Engineer: This site on the bacterial large ribosomal subunit protein uL23 mixes greasy side chains with charged ones and exposed backbone, so a binder has to cover the first without leaving the others short of partners. We start from a 65-residue, three-helix minibinder.

Target: MQLHDVLIRPVITEKSTKLMEENKYTFRVPLTANKVQIRQAVEKIFNVKVEKVATIRVLGKTKRMGRTQGKRSDYKKAIVTLKAGESITLFEGV

Starting binder: SAEEAAADAQLSKLSVESLKTVARLVTYAIEDAVEEGGDEENANRIRKLIRILRMIKKKIREANQ

A model of the two together, with the target as the first chain:
Amino acid sequence: MQLHDVLIRPVITEKSTKLMEENKYTFRVPLTANKVQIRQAVEKIFNVKVEKVATIRVLGKTKRMGRTQGKRSDYKKAIVTLKAGESITLFEGV
Amino acid sequence: SAEEAAADAQLSKLSVESLKTVARLVTYAIEDAVEEGGDEENANRIRKLIRILRMIKKKIREANQ
Repeated sequence: MQLHDVLIRPVITEKSTKLMEENKYTFRVPLTANKVQIRQAVEKIFNVKVEKVATIRVLGKTKRMGRTQGKRSDYKKAIVTLKAGESITLFEGV
Repeated sequence: SAEEAAADAQLSKLSVESLKTVARLVTYAIEDAVEEGGDEENANRIRKLIRILRMIKKKIREANQ
């Protein structure tokens, strides 16, 4: 998996915005991404140092579509804590 | 502003490949904010993100020259 493919999208919610005050940033990542890959991607892409990564698997919702059900794929959230003195300033104050 | 200056400094350290990835991530954030709908706080968020995206695209163009 290429590092540029590890971070799918940021997760910007009221909860994740509060986590930014604690220097924690939340992203959607592929299910196959492990903590090492996620750390390396964030460090490379944003030029920052990461202290730790926590991951959470989010189950896909069942969606009714007429007579059959389609299930959206599961995905993974990563909560990335940056080392003291580091920040991703372009997301601050969002 | 001070926030925009800090963002500009951070973006200036990034490679073109990283800038392209960050542009994609910021684009998703804009789409989410637009979909969430419109109080003034959200409109300010969208405006800020659009400015950041423009900064990123400018840096990508400059790196390709």

Analyst: All structures and effects of sequence changes here are computed, not measured. The binder's second helix lies across target His4, Leu7 to Pro10, Ile45 and Phe46, while its first and third helices flank target Leu90.

Engineer: Is binding lower or higher after the binder changes L14I and R24E?

Analyst: Neither; it is predicted to be essentially the same. Ile14, in a binder loop, keeps the contact with target Phe46. Glu24, on the second helix, loses the arginine's hydrogen bonds to the backbone of target His4, Leu7 and Ile8, so these seem dispensable here. The starting design remains the best so far.

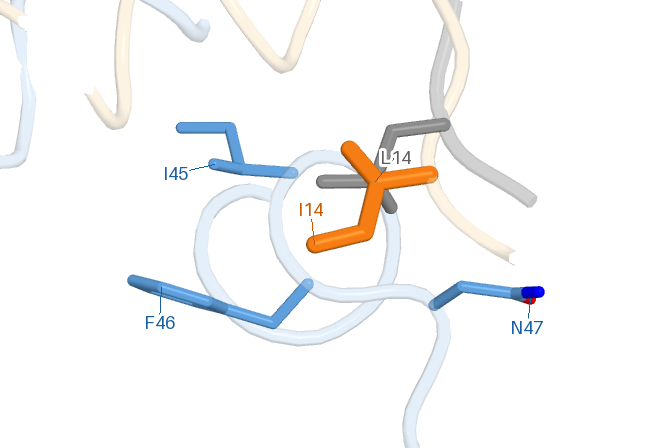
L14I beside target Ile45, Phe46 and Asn47, with the old side chain gray, the new one orange and target residues blue. The close-ups each come from a single predicted structure, whose polar contacts are dashed; a bond that most other predictions lack is treated as absent in the text.

Engineer: Does a candidate with V22I, L25F and V26I retain, exceed or fall short of that design's binding?

Analyst: It is predicted to fall short. All three enlarge the second helix's face: Ile22 adds target Ile45, Phe25 adds target Ile8 and Phe27, and Ile26 settles against target Phe91. The extra bulk may crowd the fit, but no single change can be blamed.

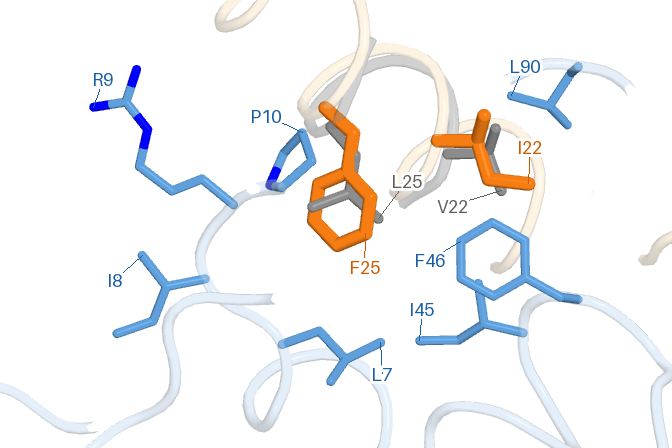
L25F and V22I with target Leu7 to Pro10, Ile45, Phe46 and Leu90.

Engineer: Is complex formation favoured or disfavoured by L14A, R24Y and L25N?

Analyst: Strongly disfavoured, in the prediction, with no reliable placement of the binder to inspect. Both leucines originally touch target Phe46, so shrinking one and making the other polar plausibly strips away hydrophobic cover.

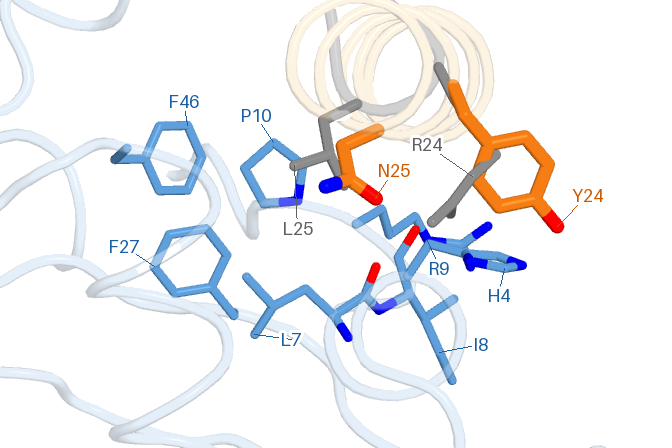
L25N and R24Y near target His4, Leu7 to Pro10 and Phe46.

Engineer: What happens to binding with S18I and R45V?

Analyst: It is predicted to be far lower, again without a trustworthy arrangement. Binder Ser18, on the second helix, ordinarily hydrogen-bonds to the backbone of target Lys44, which an isoleucine side chain cannot do. Binder Arg45, on the third, starts against target Val94. Either change could matter.

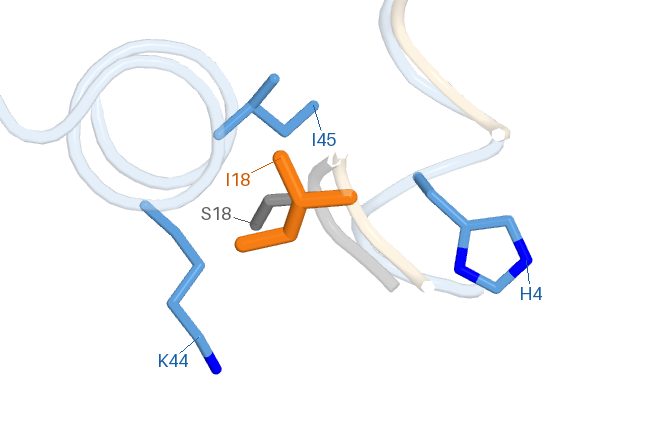
S18I near target His4, Lys44 and Ile45.

Engineer: How do K13S, S18L and R45V compare with the best design so far?

Analyst: Their predicted binding falls far short. Leu18 only grazes target Lys44 and Ile45, and Ser13 and Val45 find no lasting partner. Binder Leu14 and Val22 also lose target Phe46, suggesting that this part of the interface is pushed apart.

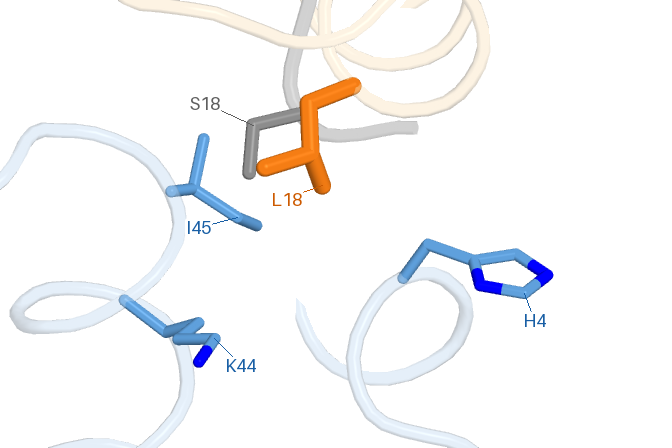
S18L with target His4, Lys44 and Ile45.

Engineer: Do A7L, E17T and I52E favour the complex?

Analyst: Predicted formation is about unchanged. Leu7 on the first helix and Glu52 on the third both keep touching target Leu90, and Thr17 leans more firmly on target His4. Glutamate's carbon stem may stand in for isoleucine. We still keep the starting design.

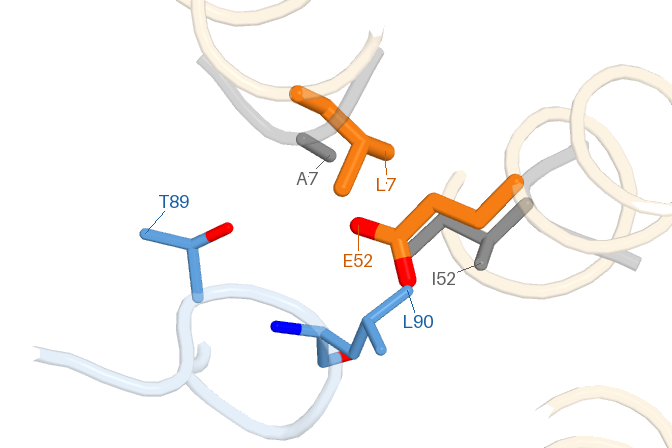
I52E and A7L beside target Thr89 and Leu90.

Engineer: Is binding higher or lower with L25N and D32E?

Analyst: Lower, as modelled. Binder Glu32 preserves the salt bridge to target Arg9. Asn25 hydrogen-bonds to the backbone of target Leu7 and Ile8 but gives up leucine's contacts with target Pro10 and Phe46. Those polar bonds probably do not repay the lost hydrophobic packing.

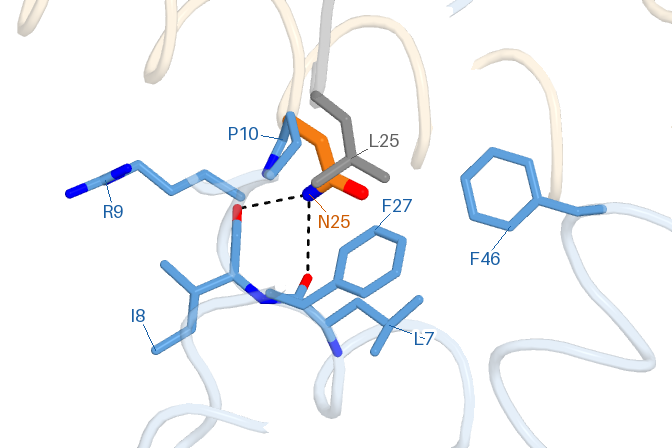
L25N among target Leu7 to Pro10, Phe27 and Phe46.

Engineer: Does a candidate with S18Y and L25F retain the starting design's binding?

Analyst: It is expected to fall far short, and no dependable complex emerges. Aromatic rings replace both the small serine against target Ile45 and the leucine against target Phe46. Either may be too large for its space.

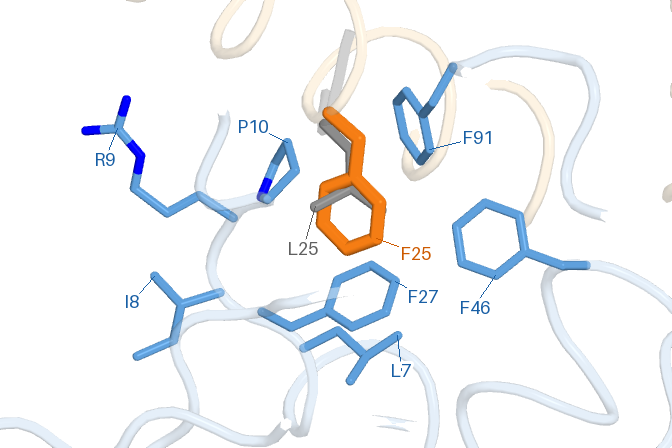
L25F near target Leu7 to Pro10, Phe27, Phe46 and Phe91.

Engineer: Which way do T21F and R24D move complex formation?

Analyst: The prediction strongly disfavours it. Phe21, on the second helix, trades threonine's hydrogen bond to target His4 for packing against target His4, Leu7 and Ile45. Asp24 loses arginine's backbone bonds. Since the earlier Glu24 candidate tolerates that loss, I suspect the ring, though aspartate also suits helices less well.

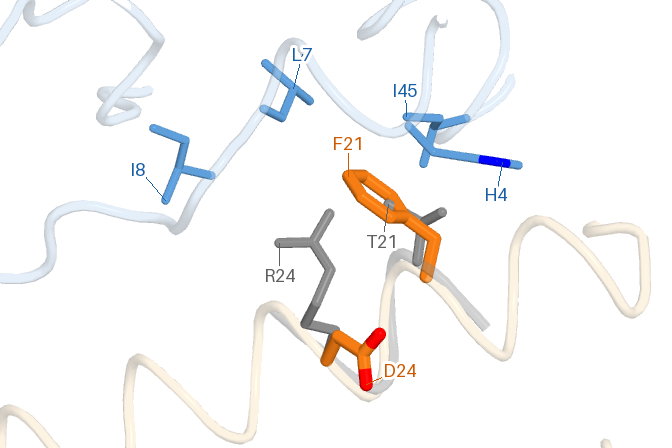
T21F and R24D with target His4, Leu7, Ile8 and Ile45.

Engineer: Is binding lower or higher after A7D and T21I?

Analyst: Predicted binding is higher. Asp7 adds a hydrogen bond to target Thr89 while staying against target Leu90. Ile21 gives up the bond to target His4 and nestles against that ring and target Ile45, perhaps supplying hydrophobic surface without phenylalanine's bulk. Their shares cannot be separated, and both carry forward in the new best design so far.

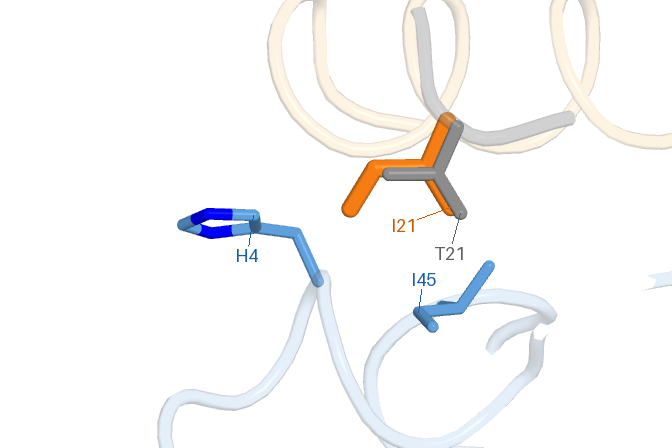
T21I beside target His4 and Ile45.

Engineer: Do S18F and L49H exceed that design's binding, retain it or fall short?

Analyst: They fall far short in the prediction. His49, on the third helix, gains a hydrogen bond to the backbone of target Leu90. Phe18 touches target Leu3, Lys44 and Ile45 but forfeits serine's backbone bonds. Every larger replacement for Ser18 accompanies a steep drop, suggesting a tight spot that suits a small hydroxyl.

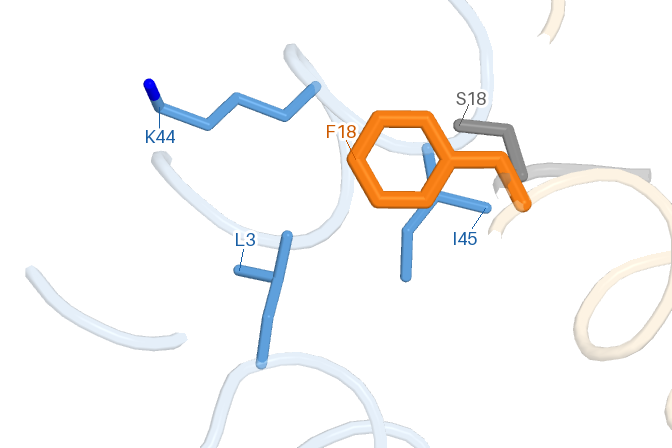
S18F with target Leu3, Lys44 and Ile45.

Engineer: Is the complex favoured or disfavoured by Y28N, E41L and I52V?

Analyst: Favoured, as computed. Asn28, on the second helix, keeps tyrosine's contact with target Arg9 and adds a hydrogen bond to the backbone of target Ile8. Binder Leu25 and Ala29 gain target Ile8 and Pro10, respectively, hinting at closer seating. Val52 still meets target Leu90, and position 41 has no lasting target contact before or after. The credit belongs to the set, which joins the best design so far.

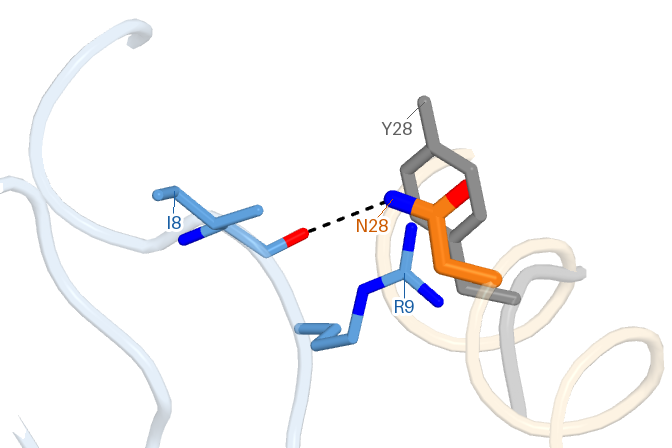
Y28N beside target Ile8 and Arg9.

Engineer: Do K20I and G38D raise or lower binding?

Analyst: They lower predicted binding. Neither position, on the second helix or in the following loop, holds a target contact before or after, so direct contacts do not explain it. Elsewhere, binder Asp7 slips off target Leu90, perhaps through a shift in the fold.

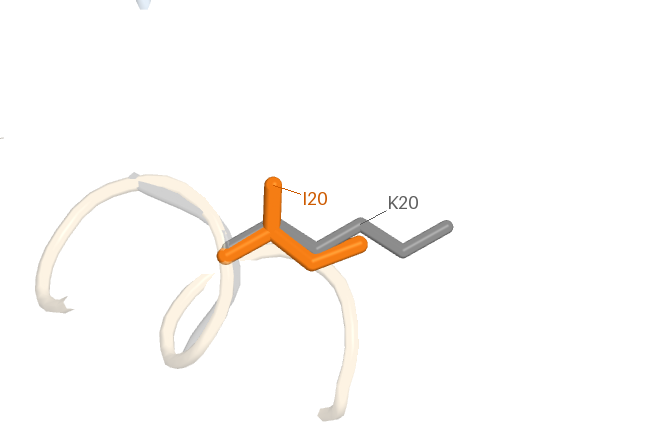
K20I, with no target residue close enough to be drawn.

Engineer: How does a candidate with V22W and L41F measure up to the best design so far?

Analyst: It is predicted to bind far less well. Trp22 spreads from target Phe46 to Ile45, Ile88 and Leu90, and Phe41 reaches target Thr13, Glu14 and Thr17. Meanwhile binder Ser18 loses its bond to target Lys44, and binder Leu14 leaves target Phe46. The rings may wedge the partners apart.

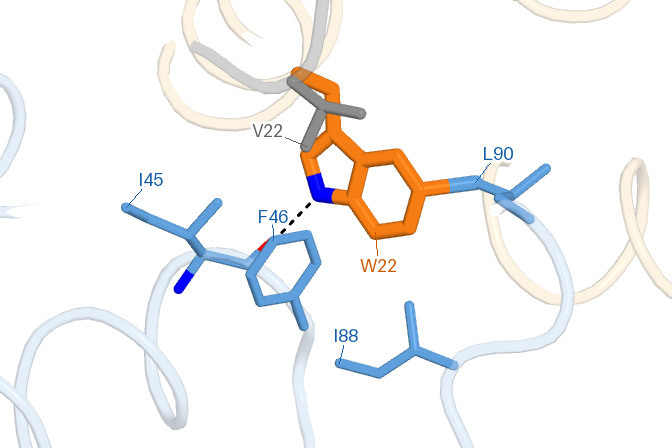
V22W among target Ile45, Phe46, Ile88 and Leu90.

Engineer: What do A6V and R45V do to complex formation?

Analyst: The predicted effect is about nil, so neither is kept. Val6 presses more firmly than alanine on target Thr89, and Val45 keeps the contact that arginine now makes with target Ile12, though binder Arg24 loses some backbone bonding. Tolerance of Val45, albeit in a different background, points toward position 18 in the earlier R45V candidates.

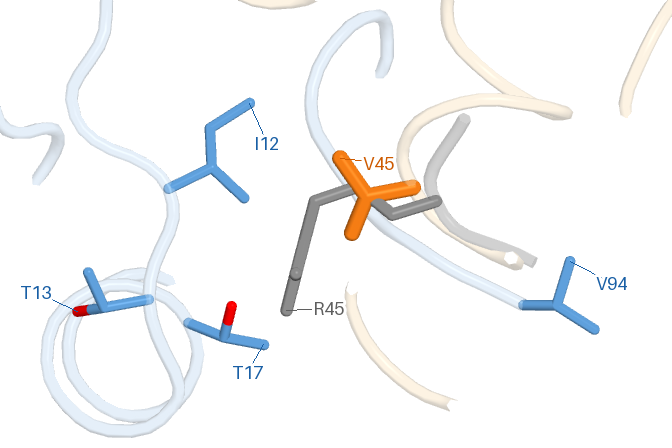
R45V near target Ile12, Thr13, Thr17 and Val94.

Engineer: Is binding lower or higher after L19A, A29L and I60A?

Analyst: Far lower, as predicted. Leu29 extends from target Pro10 to Ile12 and Phe91, while binder Leu25 loses target Ile8. Positions 19 and 60 make no lasting target contact either way, but trimming them may hollow the binder's core. Crowding and a weakened fold are both plausible.

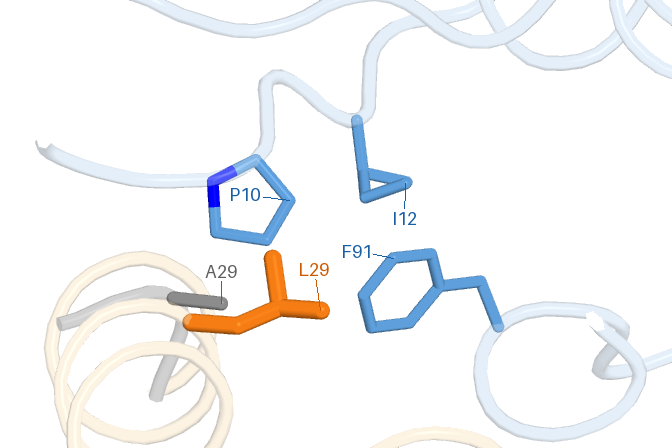
A29L beside target Pro10, Ile12 and Phe91.

Engineer: Which design is best overall?

Analyst: The one carrying A7D, T21I, Y28N, E41L and I52V. Its modelled interface is confident, and its predicted binding is far better than the start's.

Final binder: SAEEAADDAQLSKLSVESLKIVARLVTNAIEDAVEEGGDELNANRIRKLIRVLRMIKKKIREANQ

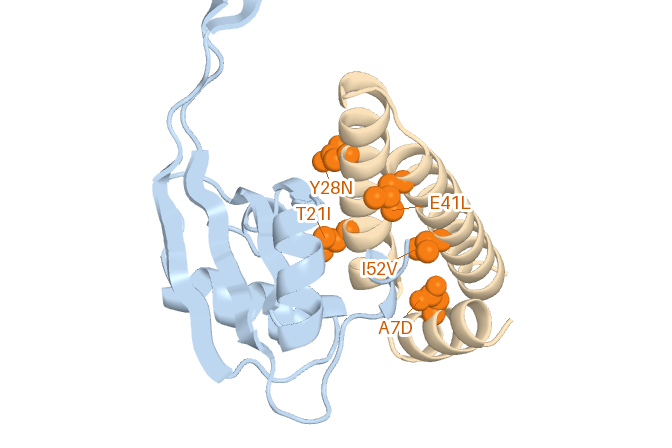
The final complex, with the target pale blue, the binder pale orange and side chains that differ from the start as orange spheres.

Engineer: What does this target want from a binder?

Analyst: The predictions favour moderate aliphatic side chains in the middle: binder Leu14, Val22 and Leu25 against target Phe46, Ile21 against target His4 and Ile45, and Leu11 and Val52 beside target Leu90. Around these they favour well-placed polar groups: binder Ser18 and Asn28 at the backbone of target Lys44 and Ile8, Asp7 and Gln10 at target Thr89, and an acid at position 32 facing target Arg9. Binder positions 24, 45 and 52 appear more forgiving.

They disfavour candidates with a larger residue at binder position 18 or 29, aromatics at 21, 22 or 25, asparagine at 25, or trimmed hydrophobic residues away from the interface. Because the changes come in groups, each preference is an inference, but a close fit repeatedly appears to matter more than extra contact.